# Nanobody against a DUF1877 family protein (Listeriaceae)

One methionine in a loop of this target touches two of the nanobody's three binding loops at once. Around it lie a patch of nonpolar and aromatic residues, a pair of acidic residues and the edge of a helix, so the site asks for different chemistry at different points.

Target sequence: MGLHGYYYYIDEPGMREIKAGDESVFTLPMLLSLDEYWEIIHYIFCGKTKNGKTPWGYIVPLKIENEIRDSLATVYFIYPEQVRMAKDALFSITEEEFVATYSFKELKKAGLYGINWRTKKDKLEKELRINFQALRTFFNKVAQSDDCIIFYVV

Starting design: QVQLVESGGGLVQAGGSLRLSCAASGATFTIPMTTWFRQAPGKEREFVAAVFTASGVTTYLPSVKGRFTISRDNAKNTVYLQMSSLKPEDTAVYYCGGDIRPPPDNRFVELYWGQGTQVTVSS

Backbone model:
Amino acid sequence: MGLHGYYYYIDEPGMREIKAGDESVFTLPMLLSLDEYWEIIHYIFCGKTKNGKTPWGYIVPLKIENEIRDSLATVYFIYPEQVRMAKDALFSITEEEFVATYSFKELKKAGLYGINWRTKKDKLEKELRINFQALRTFFNKVAQSDDCIIFYVV
Amino acid sequence: QVQLVESGGGLVQAGGSLRLSCAASGATFTIPMTTWFRQAPGKEREFVAAVFTASGVTTYLPSVKGRFTISRDNAKNTVYLQMSSLKPEDTAVYYCGGDIRPPPDNRFVELYWGQGTQVTVSS
């Protein structure tokens, strides 16, 4: 289906308002979309589809400990220290090291969202490279402040 | 350059209906999400409804839920806001906002606004 992963950031007081139900996370301006590649990227960093180990599991933050359920989607919150840990992890490897971490054959066998029989190796690699650089840019921007990240799949 | 154009506003009696349109045009782009906001005189801009392009999921301001319906026509690159059971407190300028991703595959999203369309609900 058309499930895409989306990122926002907000200060801690604003996060408390969202968590209290006083504001909807869906009213925030979207800043980054991973399209359908959110599970694949978590898998590449973590070797599993959910609950990846710190710090890698904070990059595409599909961690139960960071969940807040909403009627429309599961929403994940990452606090400023976790944002900085994820940023440091992203900057500890190069783009070439990132793409060397996986093989196309392995990814197709893993049963991941966003991959099917029509998926082309070169197109997938191109999209993963774009998403890697976008993630580095986004986390670096947010890590320069005491802001939180909000992520969800819709 | 991306352009969002609202239409369909006007004067309507309380209890009436209007359909607003937000047409997107310009260079090649994608729109992950389209949002309707409104602003009454002397008030801050208020979220009304949003639709996600890929999933079709919608969300609404609680005070309009059940009265307003947001929808998208992908072929026309147009988002609609069907407003029913209108009340005087719905009077505002309605703006469509597009979360738009510029080509070629930049994952960063920029928020673009239309010019607004006036909705006036008389008692």

Numbering runs sequentially along each chain, so the nanobody positions are not in an antibody numbering scheme. Structures and outcomes alike are computed, not measured, and experiments could disagree with them.

The methionine is the target's M30. In the starting design it meets the binder's P32 and M33 from CDR1, and D99 and V109 from CDR3. The binder's F52, in CDR2, rests among the target's Y6, F26, Y152 and V154. The binder's R101 and R107, both in CDR3, form salt bridges with the target's D35, and R107 also pairs with the target's E127. Each design below changes the working design, meaning the best one so far.

## CDR2 and CDR3 around M30

The first design combines F to Y at position 52 with V to T at position 109. It scores above the starting design and becomes the working design. Y52 keeps the contacts F52 had with the target's Y6, F26, Y152 and V154, and adds a hydrogen bond to Y152. At position 109, valine touched the target's M30, L31 and L32, and its backbone bonded to that of L31. Threonine keeps only M30, where its side chain hydrogen-bonds to the backbone. The tyrosine's added polar group may help, but the two replacements are not separated.

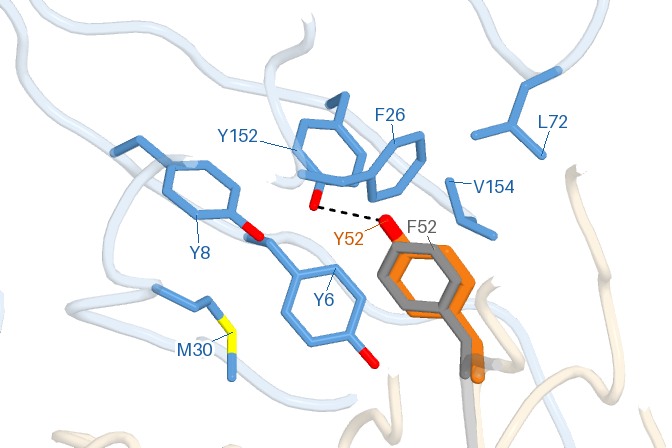
F to Y at position 52, with the old side chain in gray, the new one in orange and target residues including Y6, F26, Y152 and V154 in blue. These views use one predicted model apiece and draw its polar contacts as dashes; the text follows the consensus of the predictions, so the two can differ.

The next design changes T to Y at position 53 and S to N at position 55, both in CDR2. Computed binding goes down sharply, and the working design stays as it was. T53 made only slight contact with the target's M1, while the backbone of S55 hydrogen-bonded to that of G2. The model gives no reliable placement for the new pair, so its contacts cannot be compared. Both new side chains are larger, and crowding is one possible reason.

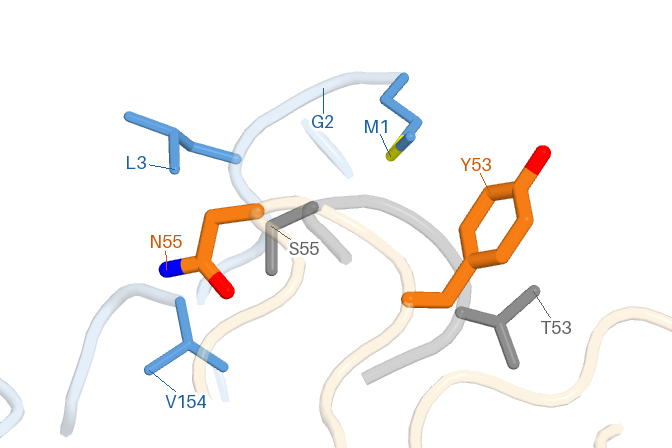
T to Y at position 53 and S to N at position 55, shown near the target's M1, G2, L3 and V154.

In CDR3, D to E at position 99 is paired with T to V at position 109, which brings back the starting valine. This design scores above the working design and replaces it. E99 reaches the target's P29 as well as M30, where D99 touched M30 alone. V109 gives up the threonine's hydrogen bond to the backbone of M30, but regains contact with L31 and the backbone-to-backbone bond there. A nonpolar side chain plausibly suits M30 and L31, though the gain may owe as much to E99.

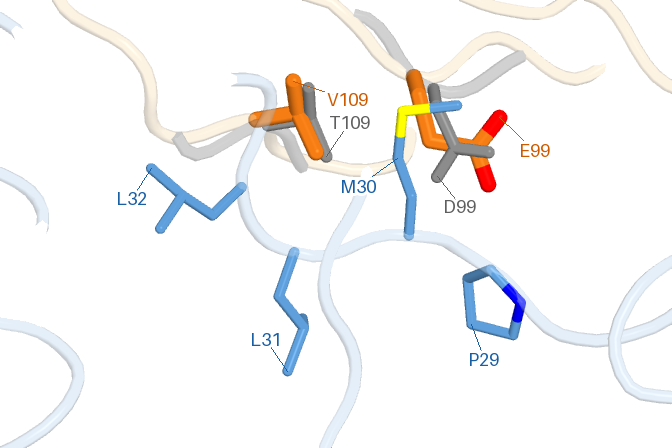
D to E at position 99 and T to V at position 109, shown with the target's P29, M30, L31 and L32.

## The aromatic pocket and the edge of CDR2

Y to F at position 52, restoring the starting residue, comes with F to S at position 108. The pair is predicted to be very harmful, and the working design is kept. Y52 was touching the target's Y6, M30, Y152 and V154 and hydrogen-bonding to Y152, while F108 lay against L32, A134, T137 and F138. No dependable pose emerges for the variant. Serine is small and polar where a large aromatic side chain had been, which may explain much of the loss, but the effect of phenylalanine at 52 is not isolated.

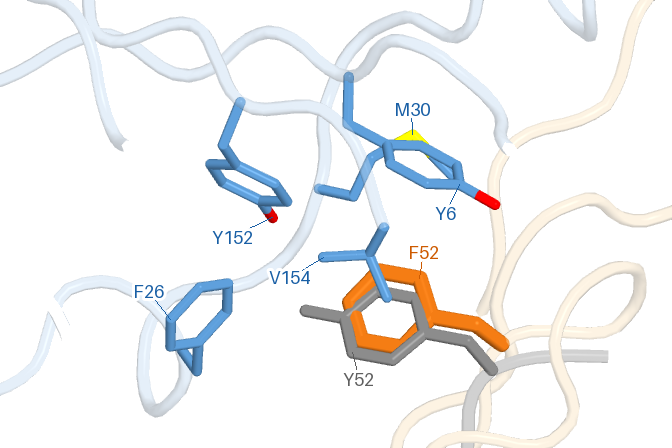
Y to F at position 52, shown with the target's Y6, F26, M30, Y152 and V154.

Further along CDR2, A to D at position 54 is joined by V to N at position 57. This design scores far below the working design, which does not change. A54 touched the target's H4, and its backbone bonded to that of G2; V57 rested against L72. Again the variant has no trustworthy pose. Asparagine offers a polar side chain to the nonpolar L72, a likely poor match, but the aspartate could be equally to blame.

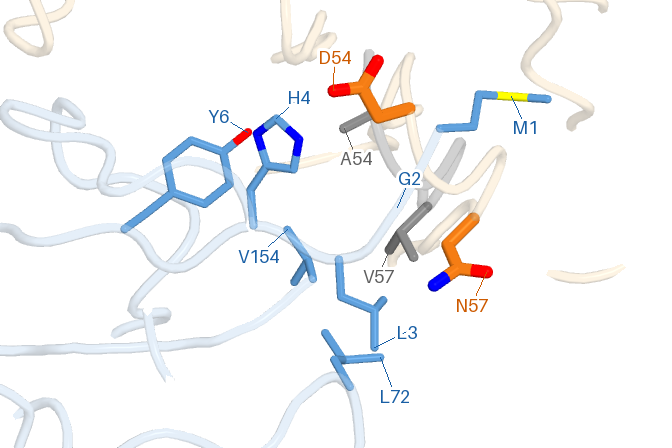
A to D at position 54 and V to N at position 57, shown with target residues including G2, H4, L72 and V154.

## CDR1 over M30

M to K at position 33 is a single replacement, and it is predicted to be very harmful here. The working design keeps its methionine. M33 lies against the target's M30, and the replacement puts a positive charge where a nonpolar side chain had been. The model does not settle on a pose for K33, so the contacts do not explain the drop.

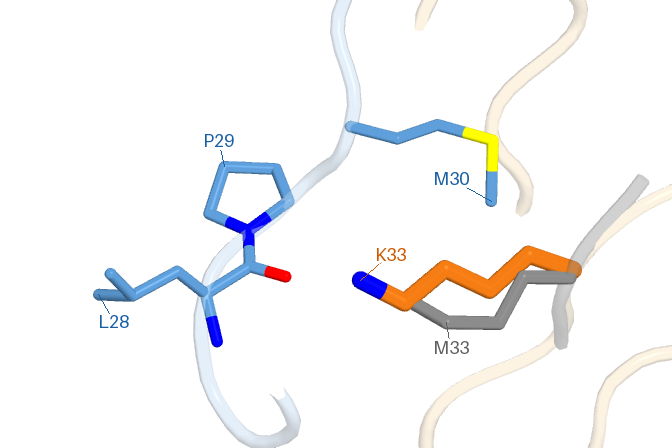
M to K at position 33, laid onto the earlier design's pose beside the target's L28, P29 and M30.

P to L at position 32, also made alone, scores above the working design and is carried forward. Both side chains touch the target's M30. Elsewhere, the binder's V57 gains contact with the target's V154, and its V109 with L32. Leucine is a larger nonpolar side chain, which plausibly suits M30, and here the gain belongs to one replacement.

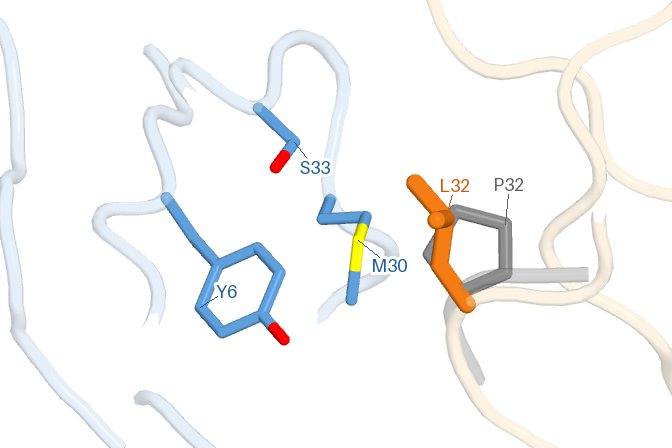
P to L at position 32, shown with the target's Y6, M30 and S33.

## Position 52 and the CDR3 tip

Y to R at position 52 is tested with D to Y at position 105. Computed binding goes down by a wide margin, and the working design remains. Y52 sat among the target's Y6, M30, Y152 and V154; D105 was close to E127, a meeting of like charges. Removing that clash does not rescue the design, and there is no reliable pose to inspect. A charged arginine probably fits poorly among these largely nonpolar and aromatic neighbors.

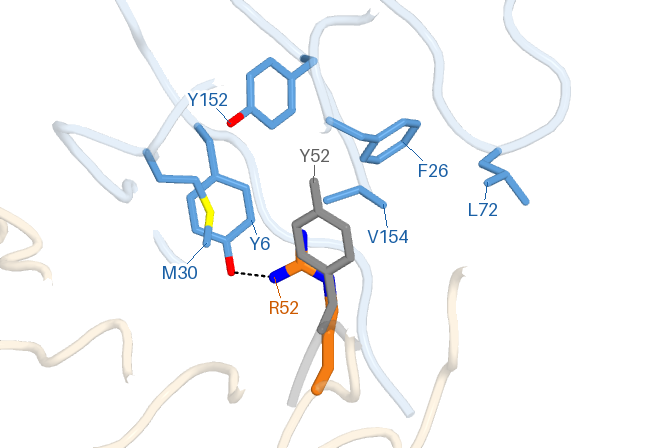
Y to R at position 52, shown with target residues including Y6, F26, M30, Y152 and V154.

Y to K at position 52 is then combined with F to Y at position 108. This too scores far below the working design, which is retained. The new side chains have no dependable placement. Lysine brings a charge into the same pocket, a plausible cause, while tyrosine adds a polar group where F108 met the target's L32, A134, T137 and F138. The two effects cannot be told apart.

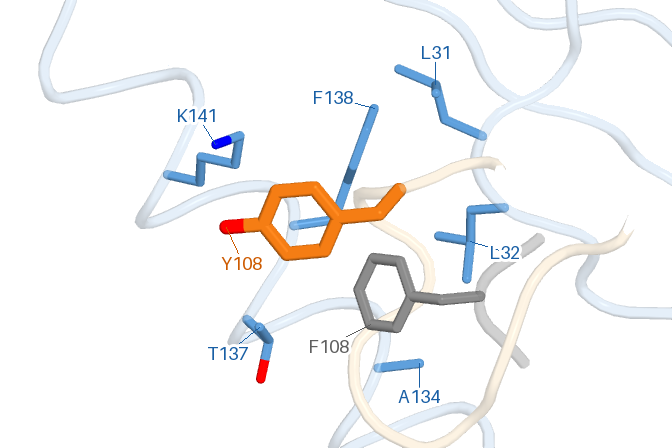
F to Y at position 108, laid onto the earlier design's pose beside target residues including L32, A134, T137 and F138.

N to H at position 106 is a single replacement in CDR3. It scores below the working design, a plain loss rather than a large one, and is not kept. N106 only grazes the target's I130 and A134; H106 grazes those and L32. Meanwhile the binder's E99 loses its side-chain hydrogen bond to the backbone of M30, which may account for some of the drop.

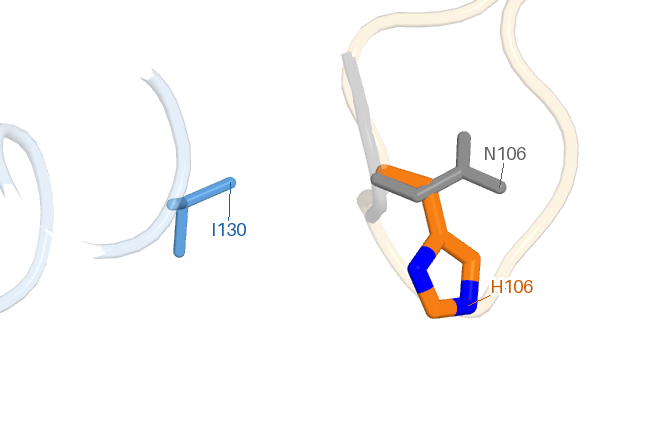
N to H at position 106, shown with the target's I130.

Y to V at position 52 comes with D to S at position 105. The result is far below the working design, which stands. V52 touches the target's F26, M30 and V154, but loses Y6, Y152 and the hydrogen bond to Y152. S105 has no lasting contact, and the like-charge meeting with E127 is gone. The binder's M33, V57 and T59 all gain contact with F26, yet this does not compensate. Valine is smaller and not aromatic, a likely reason it leaves part of the pocket unfilled.

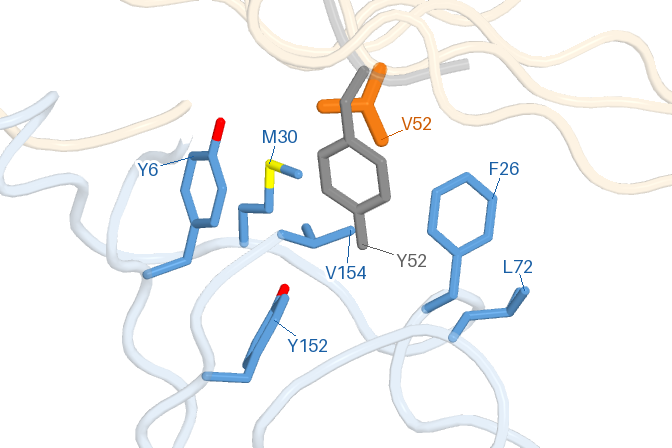
Y to V at position 52, shown with target residues including Y6, F26, M30, Y152 and V154.

Y to K at position 52 returns with a different partner, A to R at position 54. It is again predicted to be very harmful, so the working design holds. A54 touched the target's H4, and Y52 filled its usual pocket. No firm pose is available for the pair. The charge at 52 remains a reasonable suspect, but arginine at 54 adds both bulk and charge of its own.

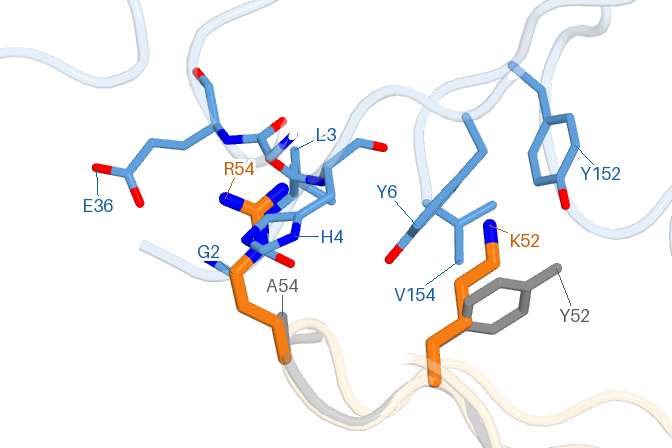
Y to K at position 52 and A to R at position 54, laid onto the earlier design's pose beside target residues including H4, Y6, Y152 and V154.

## R107 and the acidic pair

V to A at position 57 is paired with R to Y at position 107. Computed binding drops heavily, and the working design is unchanged. A57 only grazes the target's L72 and V154, which V57 held more fully. R107 had salt bridges to D35 and E127, a hydrogen bond to N131 and a backbone-to-backbone bond with S33. Y107 has none of these, and instead touches I130, Q133 and A134. Losing the positive charge beside two acids is a likely cause, with the smaller side chain at 57 possibly adding to it.

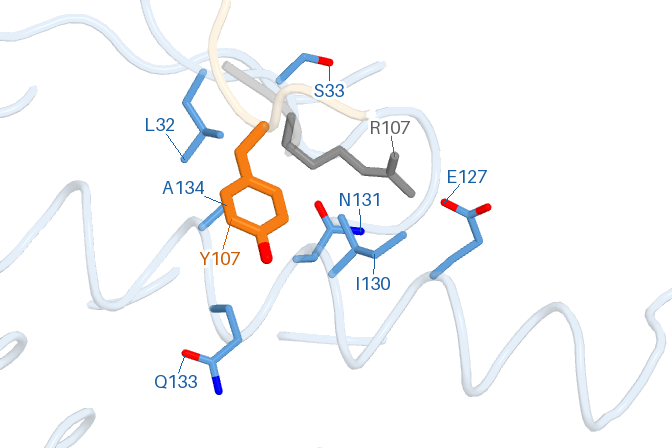
R to Y at position 107, shown with target residues including S33, E127, I130, N131 and A134.

N to Q at position 106 joins R to E at position 107. This design also scores far below the working design, which is kept. Q106 makes no steady contact. E107 touches and hydrogen-bonds to the target's T137, but the links to S33, D35, E127 and N131 disappear. A negative charge is poorly suited to a site shaped by D35 and E127, which probably outweighs the new bond.

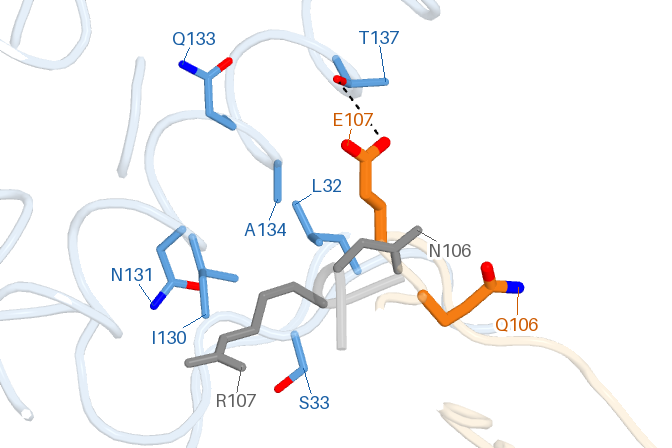
N to Q at position 106 and R to E at position 107, shown with target residues including S33, I130, N131 and T137.

## CDR1 and CDR3 meet at M30

M to K at position 33 is tried again, now with E to D at position 99 and with L32 already in place. The pair scores above the working design and is carried forward. K33 still touches the target's M30, and its side chain hydrogen-bonds to the backbone of F26 and L28. D99 gives up contact with P29 but keeps M30, including the side-chain bond to its backbone. Those new bonds may help explain the gain. Why lysine fares better than before is unresolved, since both 32 and 99 differ from the earlier attempt.

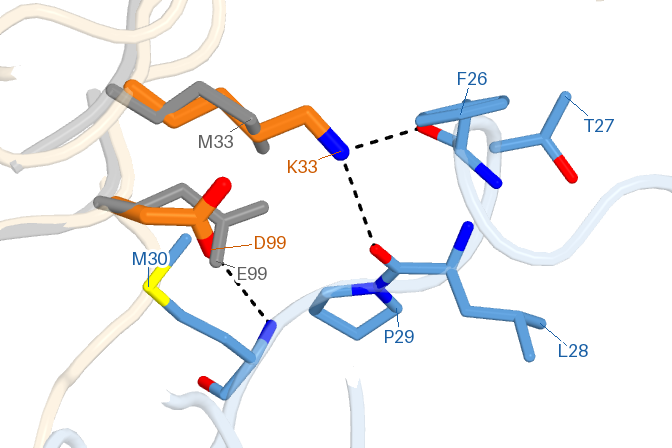
M to K at position 33 and E to D at position 99, shown with the target's F26, T27, L28, P29 and M30.

## The resulting design

This is the overall best, and it scores far above the starting design. It differs from the start by P to L at position 32, M to K at position 33 and F to Y at position 52; positions 99 and 109 are back to their original residues.

Final design: QVQLVESGGGLVQAGGSLRLSCAASGATFTILKTTWFRQAPGKEREFVAAVYTASGVTTYLPSVKGRFTISRDNAKNTVYLQMSSLKPEDTAVYYCGGDIRPPPDNRFVELYWGQGTQVTVSS

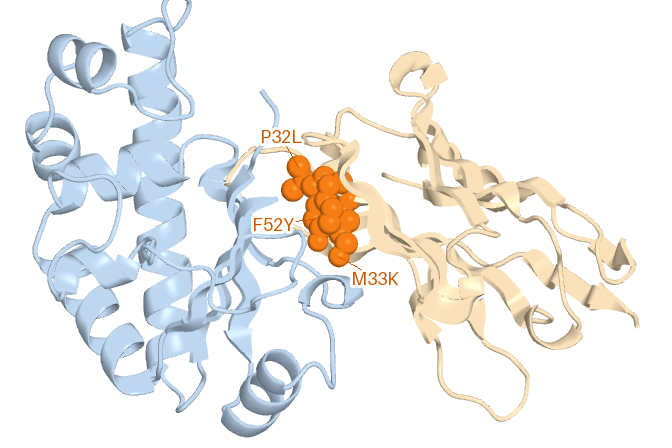
The whole final complex, with the target in pale blue, the binder in pale orange and the side chains that differ from the start as orange spheres.

## What this target wants from a binder

Around the target's M30, the predictions favor a nonpolar side chain at binder position 32, with leucine better than proline. Position 33 can carry lysine when its surroundings allow it, but that replacement should be judged together with 32 and 99. Both aspartate and glutamate appear in improved designs at 99. Valine at 109 suits the nonpolar stretch from M30 to L32, although threonine was also part of an improved pair.

For the pocket formed by the target's Y6, F26, Y152 and V154, the predictions favor tyrosine at 52. Arginine, lysine and valine all appear in much weaker designs, always with a second replacement. Phenylalanine is less settled, and the hydrogen bond to Y152 is absent from the final model, so the case for tyrosine should not rest on that bond alone.

Facing the target's D35 and E127, a positive charge at 107 is the best-supported choice; tyrosine and glutamate both lose the salt bridges, though each came with another change. R101, never varied, also pairs with D35 and is sensible to keep. F108 covers the target's L32, A134, T137 and F138, but its replacements were always tested alongside changes at 52.

Along CDR2, the predictions advise caution with larger or more polar side chains at 53, 54, 55 and 57, without showing which change in each pair does the damage. Asparagine at 106 is preferable to histidine. D105 remains near the like-charged E127, and whether replacing it alone would help is still open.